The target was a DUF6538 domain-containing protein from the Brucella/Ochrobactrum group: MGLTLKYVQKTAAGTFRYHRRVPDDLRTFVGKRELTEFLGTTERQVGVRYVKIHGKFEKILKDALLKSKGATNVPKSDLSCRL

The starting binder was a nanobody, numbered sequentially along its chain: EVQLVESGGGLVQPGGSLRLSCAASGFTFSDSAMSWVRQAPGKGLEWIGRIDKRGNAEYNPSLKSLVTISRDNSKNTLYLQMNSLRAEDTATYYCARWVLHYDDEDGHEGSLHIYWGQGTTVTVSS

This is the structural model for those sequences.
């Protein structure tokens, strides 16, 4: 039996970190190239912390995606500016 | 294919001892850190401890005096020795392997894979 927790890295110090690349088209809405957060020093701590941290970043990316779709609906806000 | 098979569970009286075994195949056992976890009926998973490839173990502080994890790399087998068993130690016991796998060559995107067996049931009852 098995489970996969995506976006998990082991650091050079031997700790665990959540690390996820932000898609290029969402970077301006998120303000970052990567989403990272400490997951603990042991497999136990990863198991305790992962779901909350993953859920937080999923919401950030979902909100950025929705904002990116809304931004494509706002091109007329300044029609007097040809630039 | 990764396979982990736990064995050695059964009925034991309070104060008794049991040794659980985990037979491992489908990976290089001698290079892997291994863990034991348990799940009491109606409860969540509880971490027991882990052992690294060199044989150094770390334990849940609440269980440290009751358990010993060891490994025999020549037999691809992980062990859990349990002593002074109590009714609250009644659970299904699982061995687990934790593996980081990186999706790109530079190691920027990784996934933690967790493998476990079907478990072996320990019942502590008078």
């Amino acid at each position: 039996m098995g489970l996969t927790l995506k976006y998990v890295q082991k650091t050079a110090a031997g700790t665990f970190r959540y690390h996820r690349r932000v898609p290029d088209d969402l970077r301006t809405f998120v303000g970052k190239r990567e989403l990272t957060e400490f997951l603990g020093t042991t497999e136990r701590q990863v198991g305790v912390r992962y779901v909350k941290i993953h859920g937080k970043f999923e919401k950030i990316l979902k909100d950025a995606l929705l904002k990116s779709k809304g931004a494509t609906n706002v091109p007329k806000s300044d029609l007097s500016c040809r630039l | 294919e990764v396979q982990l098979v736990e064995s050695g569970g059964g009925l034991v009286q309070p104060g008794g001892s049991l040794r659980l075994s985990c037979a491992a195949s489908g990976f290089t056992f001698s290079d892997s850190a291994m863990s034991w976890v348990r799940q009491a009926p109606g409860k969540g998973l509880e971490w027991i401890g882990r052992i690294d490839k060199r044989g150094n173990a770390e334990y849940n502080p609440s269980l440290k005096s009751l358990v010993t994890i060891s490994r025999d790399n020549s037999k691809n087998t992980l062990y859990l020795q349990m002593n002074s068993l109590r009714a609250e130690d009644t659970a299904t016991y699982y061995c687990a392997r934790w593996v980081l796998h990186y999706d790109d060559e530079d190691g920027h995107e990784g996934s933690l894979h967790i493998y476990w067996g079907q478990g072996t049931t320990v019942t502590v009852s008078s």

The site comprised the target's N-terminal stretch from Met1 to Lys10, nearby strand residues including His19 and Arg21, and a helix bearing Glu43 and Arg44. The binder's CDR3 loop ran along the N-terminal stretch, pairing with it backbone to backbone. Every structure and binding outcome described here came from computation rather than experiment.

The first round put arginine in place of Trp98, tyrosine in place of His108, threonine in place of His113 and phenylalanine in place of Ile114. The original residues touched target Leu3, Thr4, Leu5, Gln9, His19 and Glu43. This variant was predicted to underperform the start, which remained the working design. No reliable pose emerged to show which replacement was responsible.

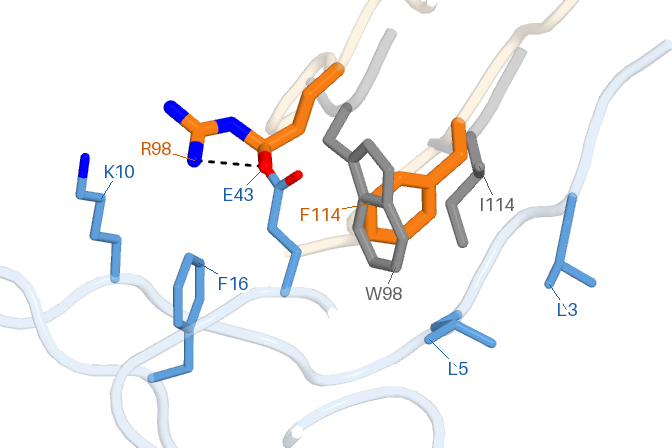
Phenylalanine in place of Ile114 and arginine in place of Trp98 near target Leu3, Leu5 and Glu43, with old side chains gray, new ones orange and target residues blue. Throughout, dashed lines are the polar contacts of just the one model drawn; the discussion ignores those that don't recur across predictions.

The second round put glycine in place of Glu109, leucine in place of Ser111, isoleucine in place of Leu112 and threonine in place of His113. Ser111 only grazed the target, while the others engaged its Thr4, Leu5, Val8 and Arg21. The modelled grip was far looser. Without a dependable structure, the loss could not be apportioned.

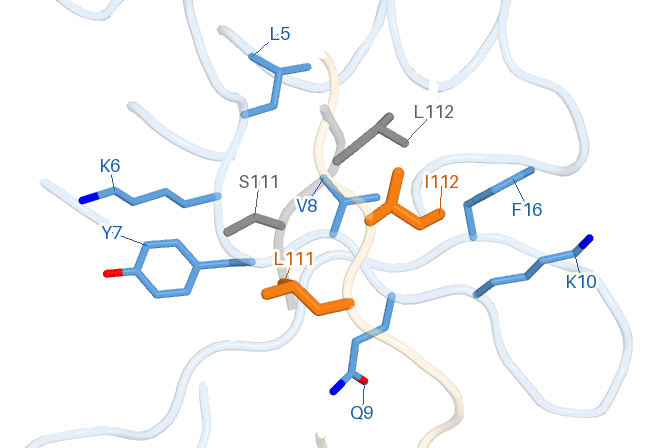
Isoleucine in place of Leu112 and leucine in place of Ser111, along target Leu5 to Lys10.

Round three combined tyrosine in place of Trp98, threonine in place of Leu100, glutamine in place of Glu109 and tyrosine in place of His113. These positions had contacted target Glu43, Val8 to Lys10, Arg21 and Thr4, respectively. The computed complex seemed much more loosely bound, and its geometry was too uncertain to explain why.

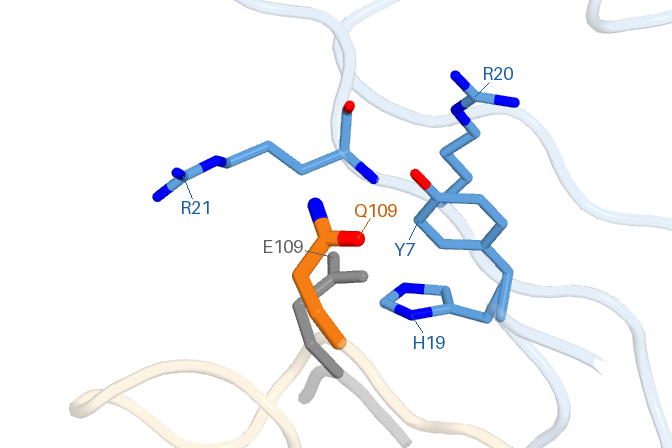
Glutamine in place of Glu109, near target Tyr7, His19 and Arg21.

Round four tried isoleucine in place of Gly110, whose backbone paired with target Tyr7 and Val8. The variant fell far below the working design in predicted binding and had no settled pose. A bulky, branched side chain probably could not fit where the backbones met.

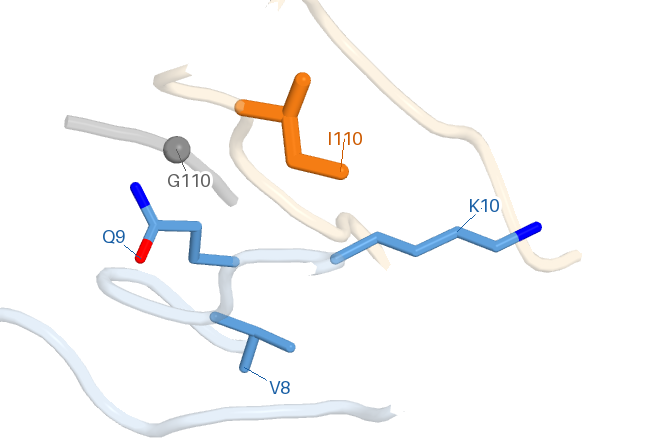
Isoleucine in place of Gly110, beside target Val8, Gln9 and Lys10.

Round five put threonine in place of Leu112, which paired with the backbone of target Leu5 and lay against Leu5 and Val8. The binder was expected to grip far more loosely and could not be placed with confidence. A shorter, polar side chain presumably covered this hydrophobic patch poorly.

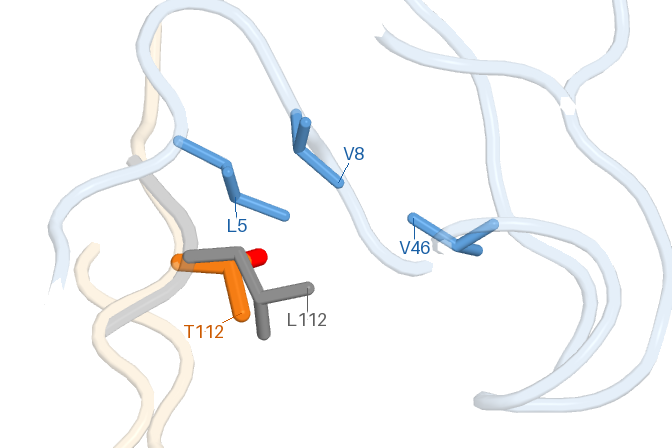
Threonine in place of Leu112, near target Leu5, Val8 and Val46.

Round six tried phenylalanine in place of Leu100, which rested on target Val8, Gln9 and Lys10. The modelled complex seemed about as tightly bound, and the working design stood. The ring reached target Phe16 but left Val8, apparently an even exchange.

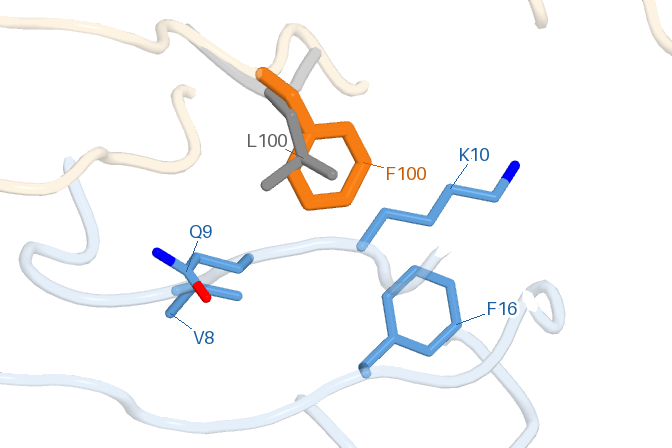
Phenylalanine in place of Leu100, beside target Val8 to Lys10 and Phe16.

Round seven put aspartate in place of His108, whose backbone hydrogen-bonded to target Gln9 and His19. The variant roughly matched the working design in predicted binding and was not kept. Both bonds survived, plausibly because they required no particular side chain, and binder Glu109 gained contact with target Tyr7.

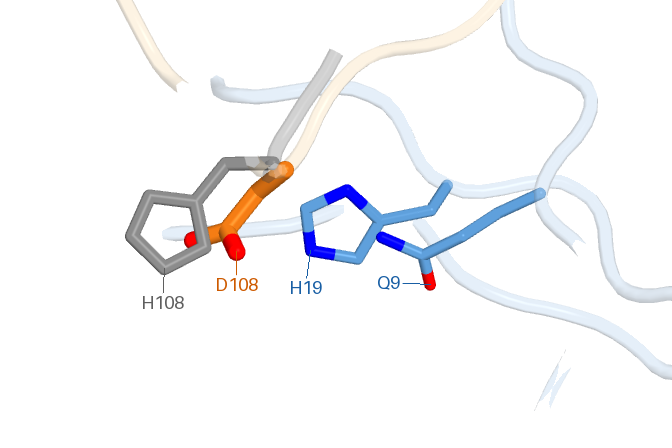
Aspartate in place of His108, near target Gln9 and His19.

Round eight combined proline in place of Gly107, aspartate in place of His108, serine in place of Gly110 and phenylalanine in place of Ile114. Gly107 had no lasting contact; the others made backbone bonds to target Leu3, Tyr7, Val8, Gln9 and His19, and Ile114 also touched target Leu5. The predicted grip tightened, and this became the working design.

Ser110 added a hydrogen bond to the backbone of target Val8, while Phe114 kept the pairing with Leu3. Binder Trp98 now met target Leu5, and binder Leu112 traded Leu5 for Glu43 and Val46. Binder Tyr102 lost its contacts, and position 108 its bond to target His19. The added bond and repacking may have outweighed these losses, though this round isolated no single replacement.

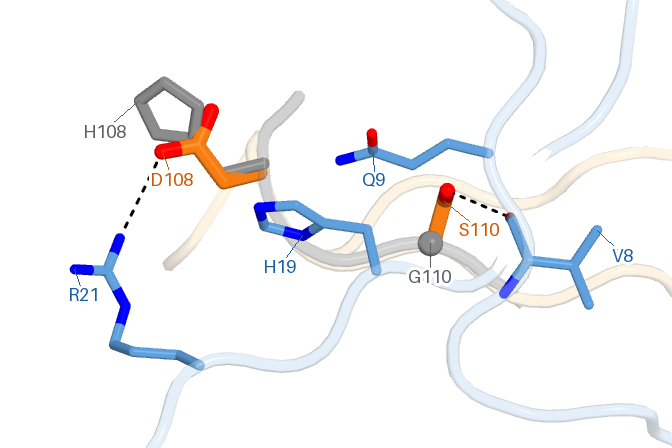
Serine in place of Gly110 and aspartate in place of His108, near target Val8, Gln9, His19 and Arg21.

Round nine put asparagine in place of Phe114, the backbone partner of target Leu3. The computed complex seemed far more loosely bound, with no trustworthy pose. Asparagine could in principle make the same backbone bond, so the large nonpolar ring probably helped hold this segment in position.

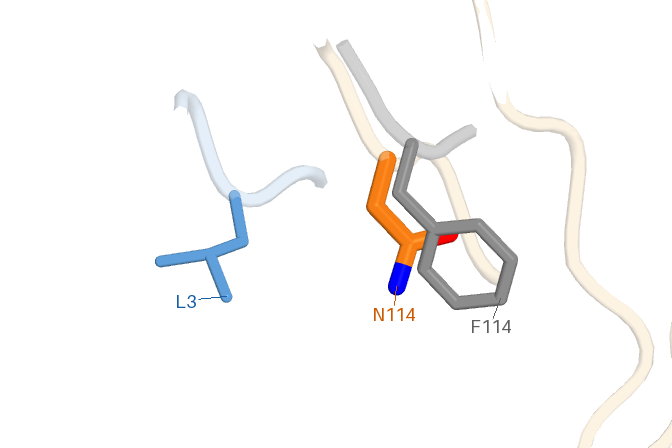
Asparagine in place of Phe114, beside target Leu3.

Round ten again tried phenylalanine in place of Leu100, which by now touched only target Lys10. The variant was predicted to outperform the working design and succeeded it. The ring covered target Gln9 as well as Lys10, perhaps filling space that leucine had vacated. Binder Asp108 switched its bonding from target Gln9 to His19, Leu112 regained target Leu5, and Ser110 lost its extra bond. The value of this replacement evidently depended on its neighbours.

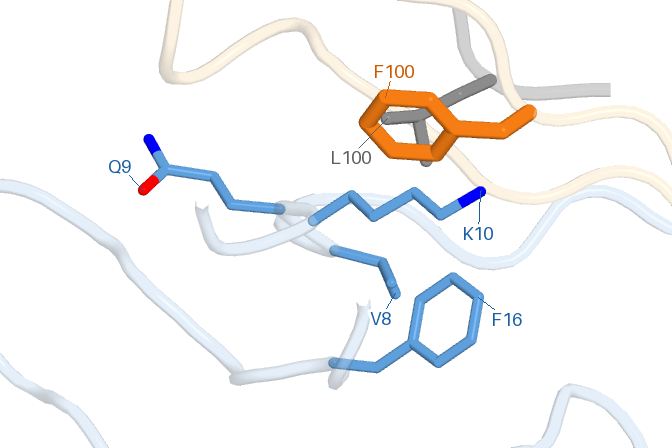
Phenylalanine in place of Leu100, near target Gln9, Lys10 and Phe16.

Round eleven put phenylalanine in place of Trp98, which lay against target Leu5, Glu43 and Gly47. The expected grip was far looser, and no clear pose was found. The smaller ring may have been unable to span strand and helix.

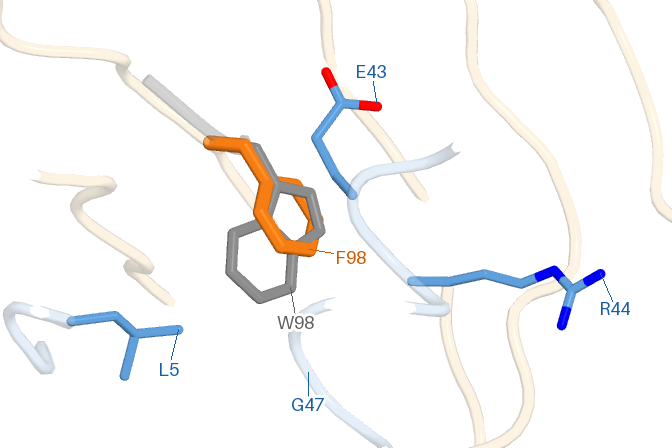
Phenylalanine in place of Trp98, near target Leu5, Glu43 and Gly47.

Round twelve put isoleucine back in place of Phe114, still paired with target Leu3. The modelled complex seemed much more loosely bound. Isoleucine kept that pairing and touched target Leu5, but binder Trp98 shifted from Leu5 to Val46, and bonds to target His19 and Val8 disappeared. Despite some new contacts elsewhere, the result suggested that phenylalanine organised its neighbours better.

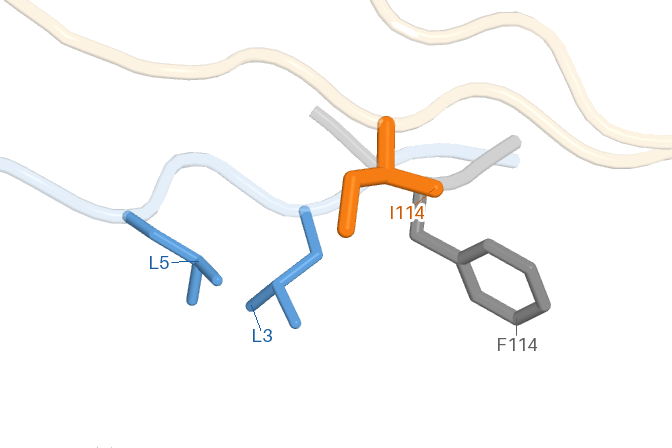
Isoleucine in place of Phe114, beside target Leu3 and Leu5.

Round thirteen tried proline in place of Asp108, then hydrogen-bonded to target His19. The variant underperformed the working design in predicted binding. Proline merely brushed target Arg21, and its lack of both a polar side chain and a backbone NH probably cost the bond.

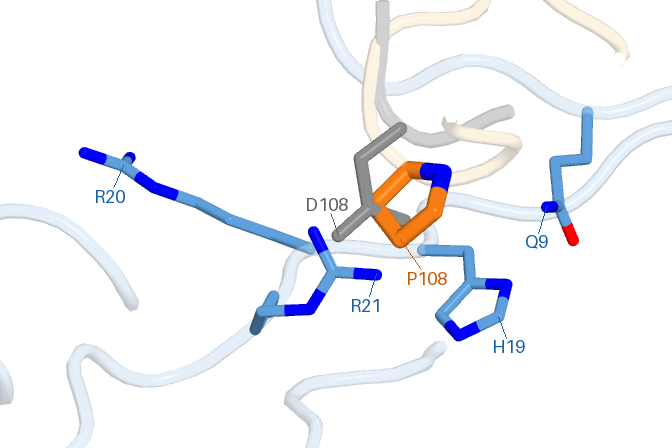
Proline in place of Asp108, near target Gln9, His19 and Arg21.

Round fourteen put glycine in place of both Asp108 and Ser110, and isoleucine in place of both Leu112 and Phe114. These residues had bonded to target His19 and the N-terminal backbone, with Leu112 also reaching the helix. The computed grip was far looser. Backbone pairing persisted, but Ile112 did not reach target Glu43 or Val46. That may have contributed, although isoleucine at 114 had already been costly alone.

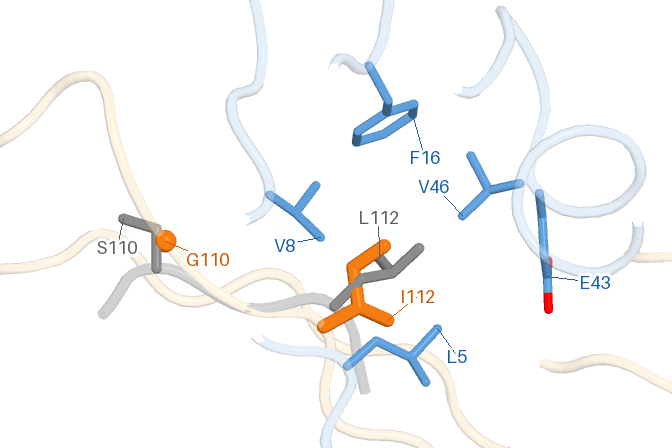
Isoleucine in place of Leu112 and glycine in place of Ser110, near target Leu5, Val8, Glu43 and Val46.

Round fifteen tried methionine in place of Leu112, which nestled among target Leu5, Val8, Glu43 and Val46. The predicted complex seemed far more loosely bound. Methionine exchanged side-chain contact with target Leu5 for Phe16, which hardly explained so large a loss. Its more flexible chain may have suited the pocket less well.

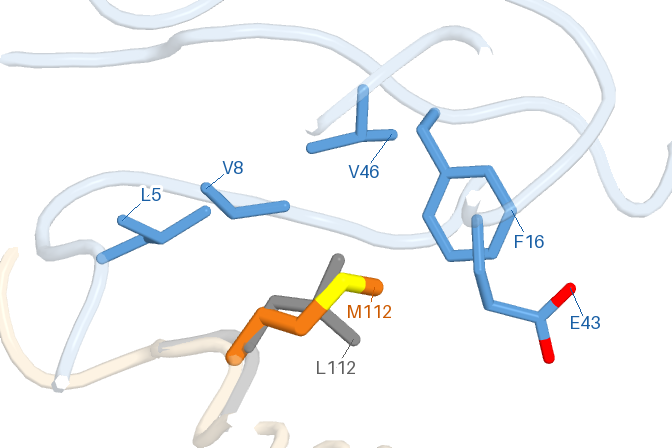
Methionine in place of Leu112, among target Leu5, Val8, Phe16 and Val46.

Round sixteen put leucine in place of Tyr115, which only skimmed target Met1 and Gly2. The variant surpassed the working design in predicted binding and was carried forward. Leucine touched the same residues just as lightly, and binder Leu112 lost its packing against target Leu5, so the contacts did not explain the gain.

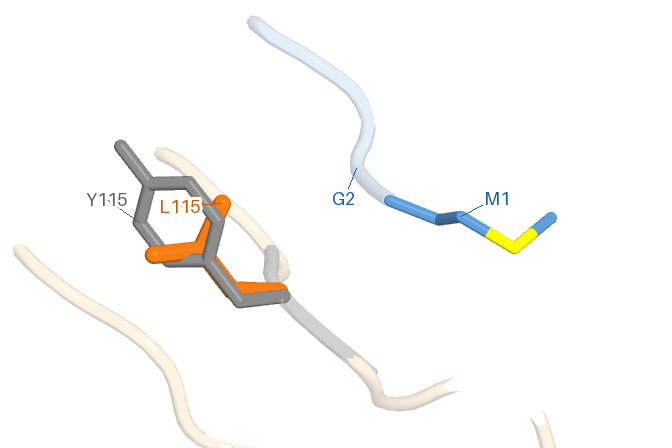
Leucine in place of Tyr115, beside target Met1 and Gly2.

Round seventeen tried isoleucine in place of Asp106, which formed a salt bridge with target Arg21. The binder was expected to grip more loosely. Isoleucine scarcely reached the arginine, and nearby hydrogen bonds rearranged. Loss of the charge pair was the likeliest cause.

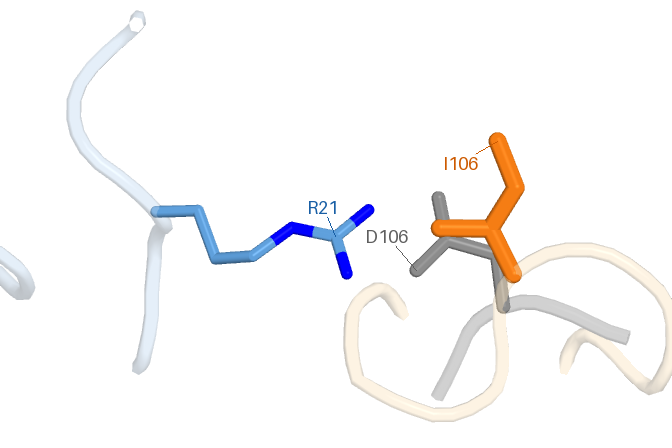
Isoleucine in place of Asp106, beside target Arg21.

Round eighteen combined tyrosine in place of Phe100, methionine in place of Asp108, glutamine in place of Leu112 and proline in place of Leu115. The first two had engaged target Gln9, Lys10, His19 and Arg21, Leu112 had linked strand and helix, and Leu115 had grazed the target's N-terminus. The modelled complex seemed far more loosely bound. The binder took a different pose, with Tyr100 bonded to target Glu43, Met108 against target Pro23 and Leu61, and Gln112 without a steady partner. No replacement could be blamed alone.

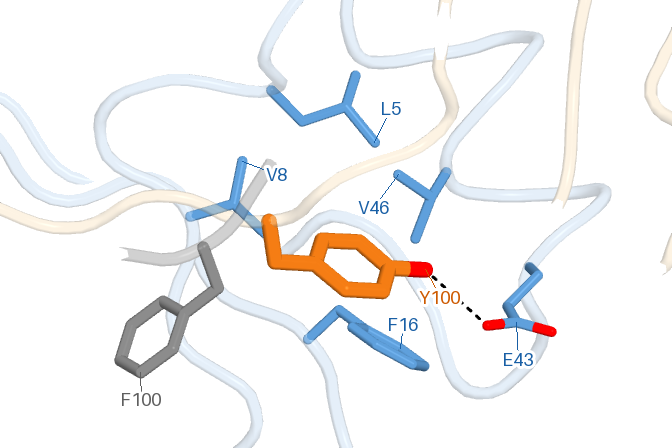
Tyrosine in place of Phe100 near target Leu5, Val8, Phe16 and Glu43, with the old binder laid onto the new pose.

The best design was that of round sixteen, carrying Phe100, Pro107, Asp108, Ser110, Phe114 and Leu115. Its predicted binding ranked far above that of the start, and its interface was modelled with moderate confidence: EVQLVESGGGLVQPGGSLRLSCAASGFTFSDSAMSWVRQAPGKGLEWIGRIDKRGNAEYNPSLKSLVTISRDNSKNTLYLQMNSLRAEDTATYYCARWVFHYDDEDPDESSLHFLWGQGTTVTVSS

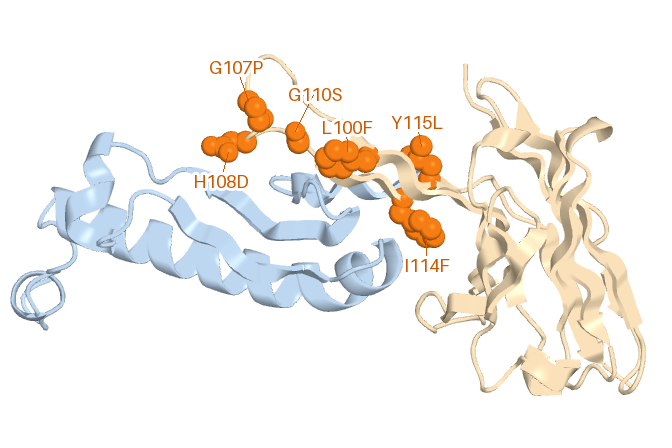
The whole final complex, with the target pale blue, the binder pale orange and side chains that differ from the start as orange spheres.

Against this target, the predictions favored a binder whose backbone at 110, 112, 114 and 116 paired with the N-terminal stretch. They called for a small residue such as serine at 110, leucine at 112 and tryptophan at 98 to span strand and helix, and phenylalanine at 114. In that setting they preferred phenylalanine at 100, over target Gln9 and Lys10, and, for unclear reasons, leucine at 115. Aspartates at 106 and 108 suited the region around target His19 and Arg21, although Asp108 brought no gain alone. The predictions disfavored branched bulk at 110, a smaller ring at 98, threonine or methionine at 112, asparagine or isoleucine at 114, proline at 108, and a nonpolar substitute for the charge at 106.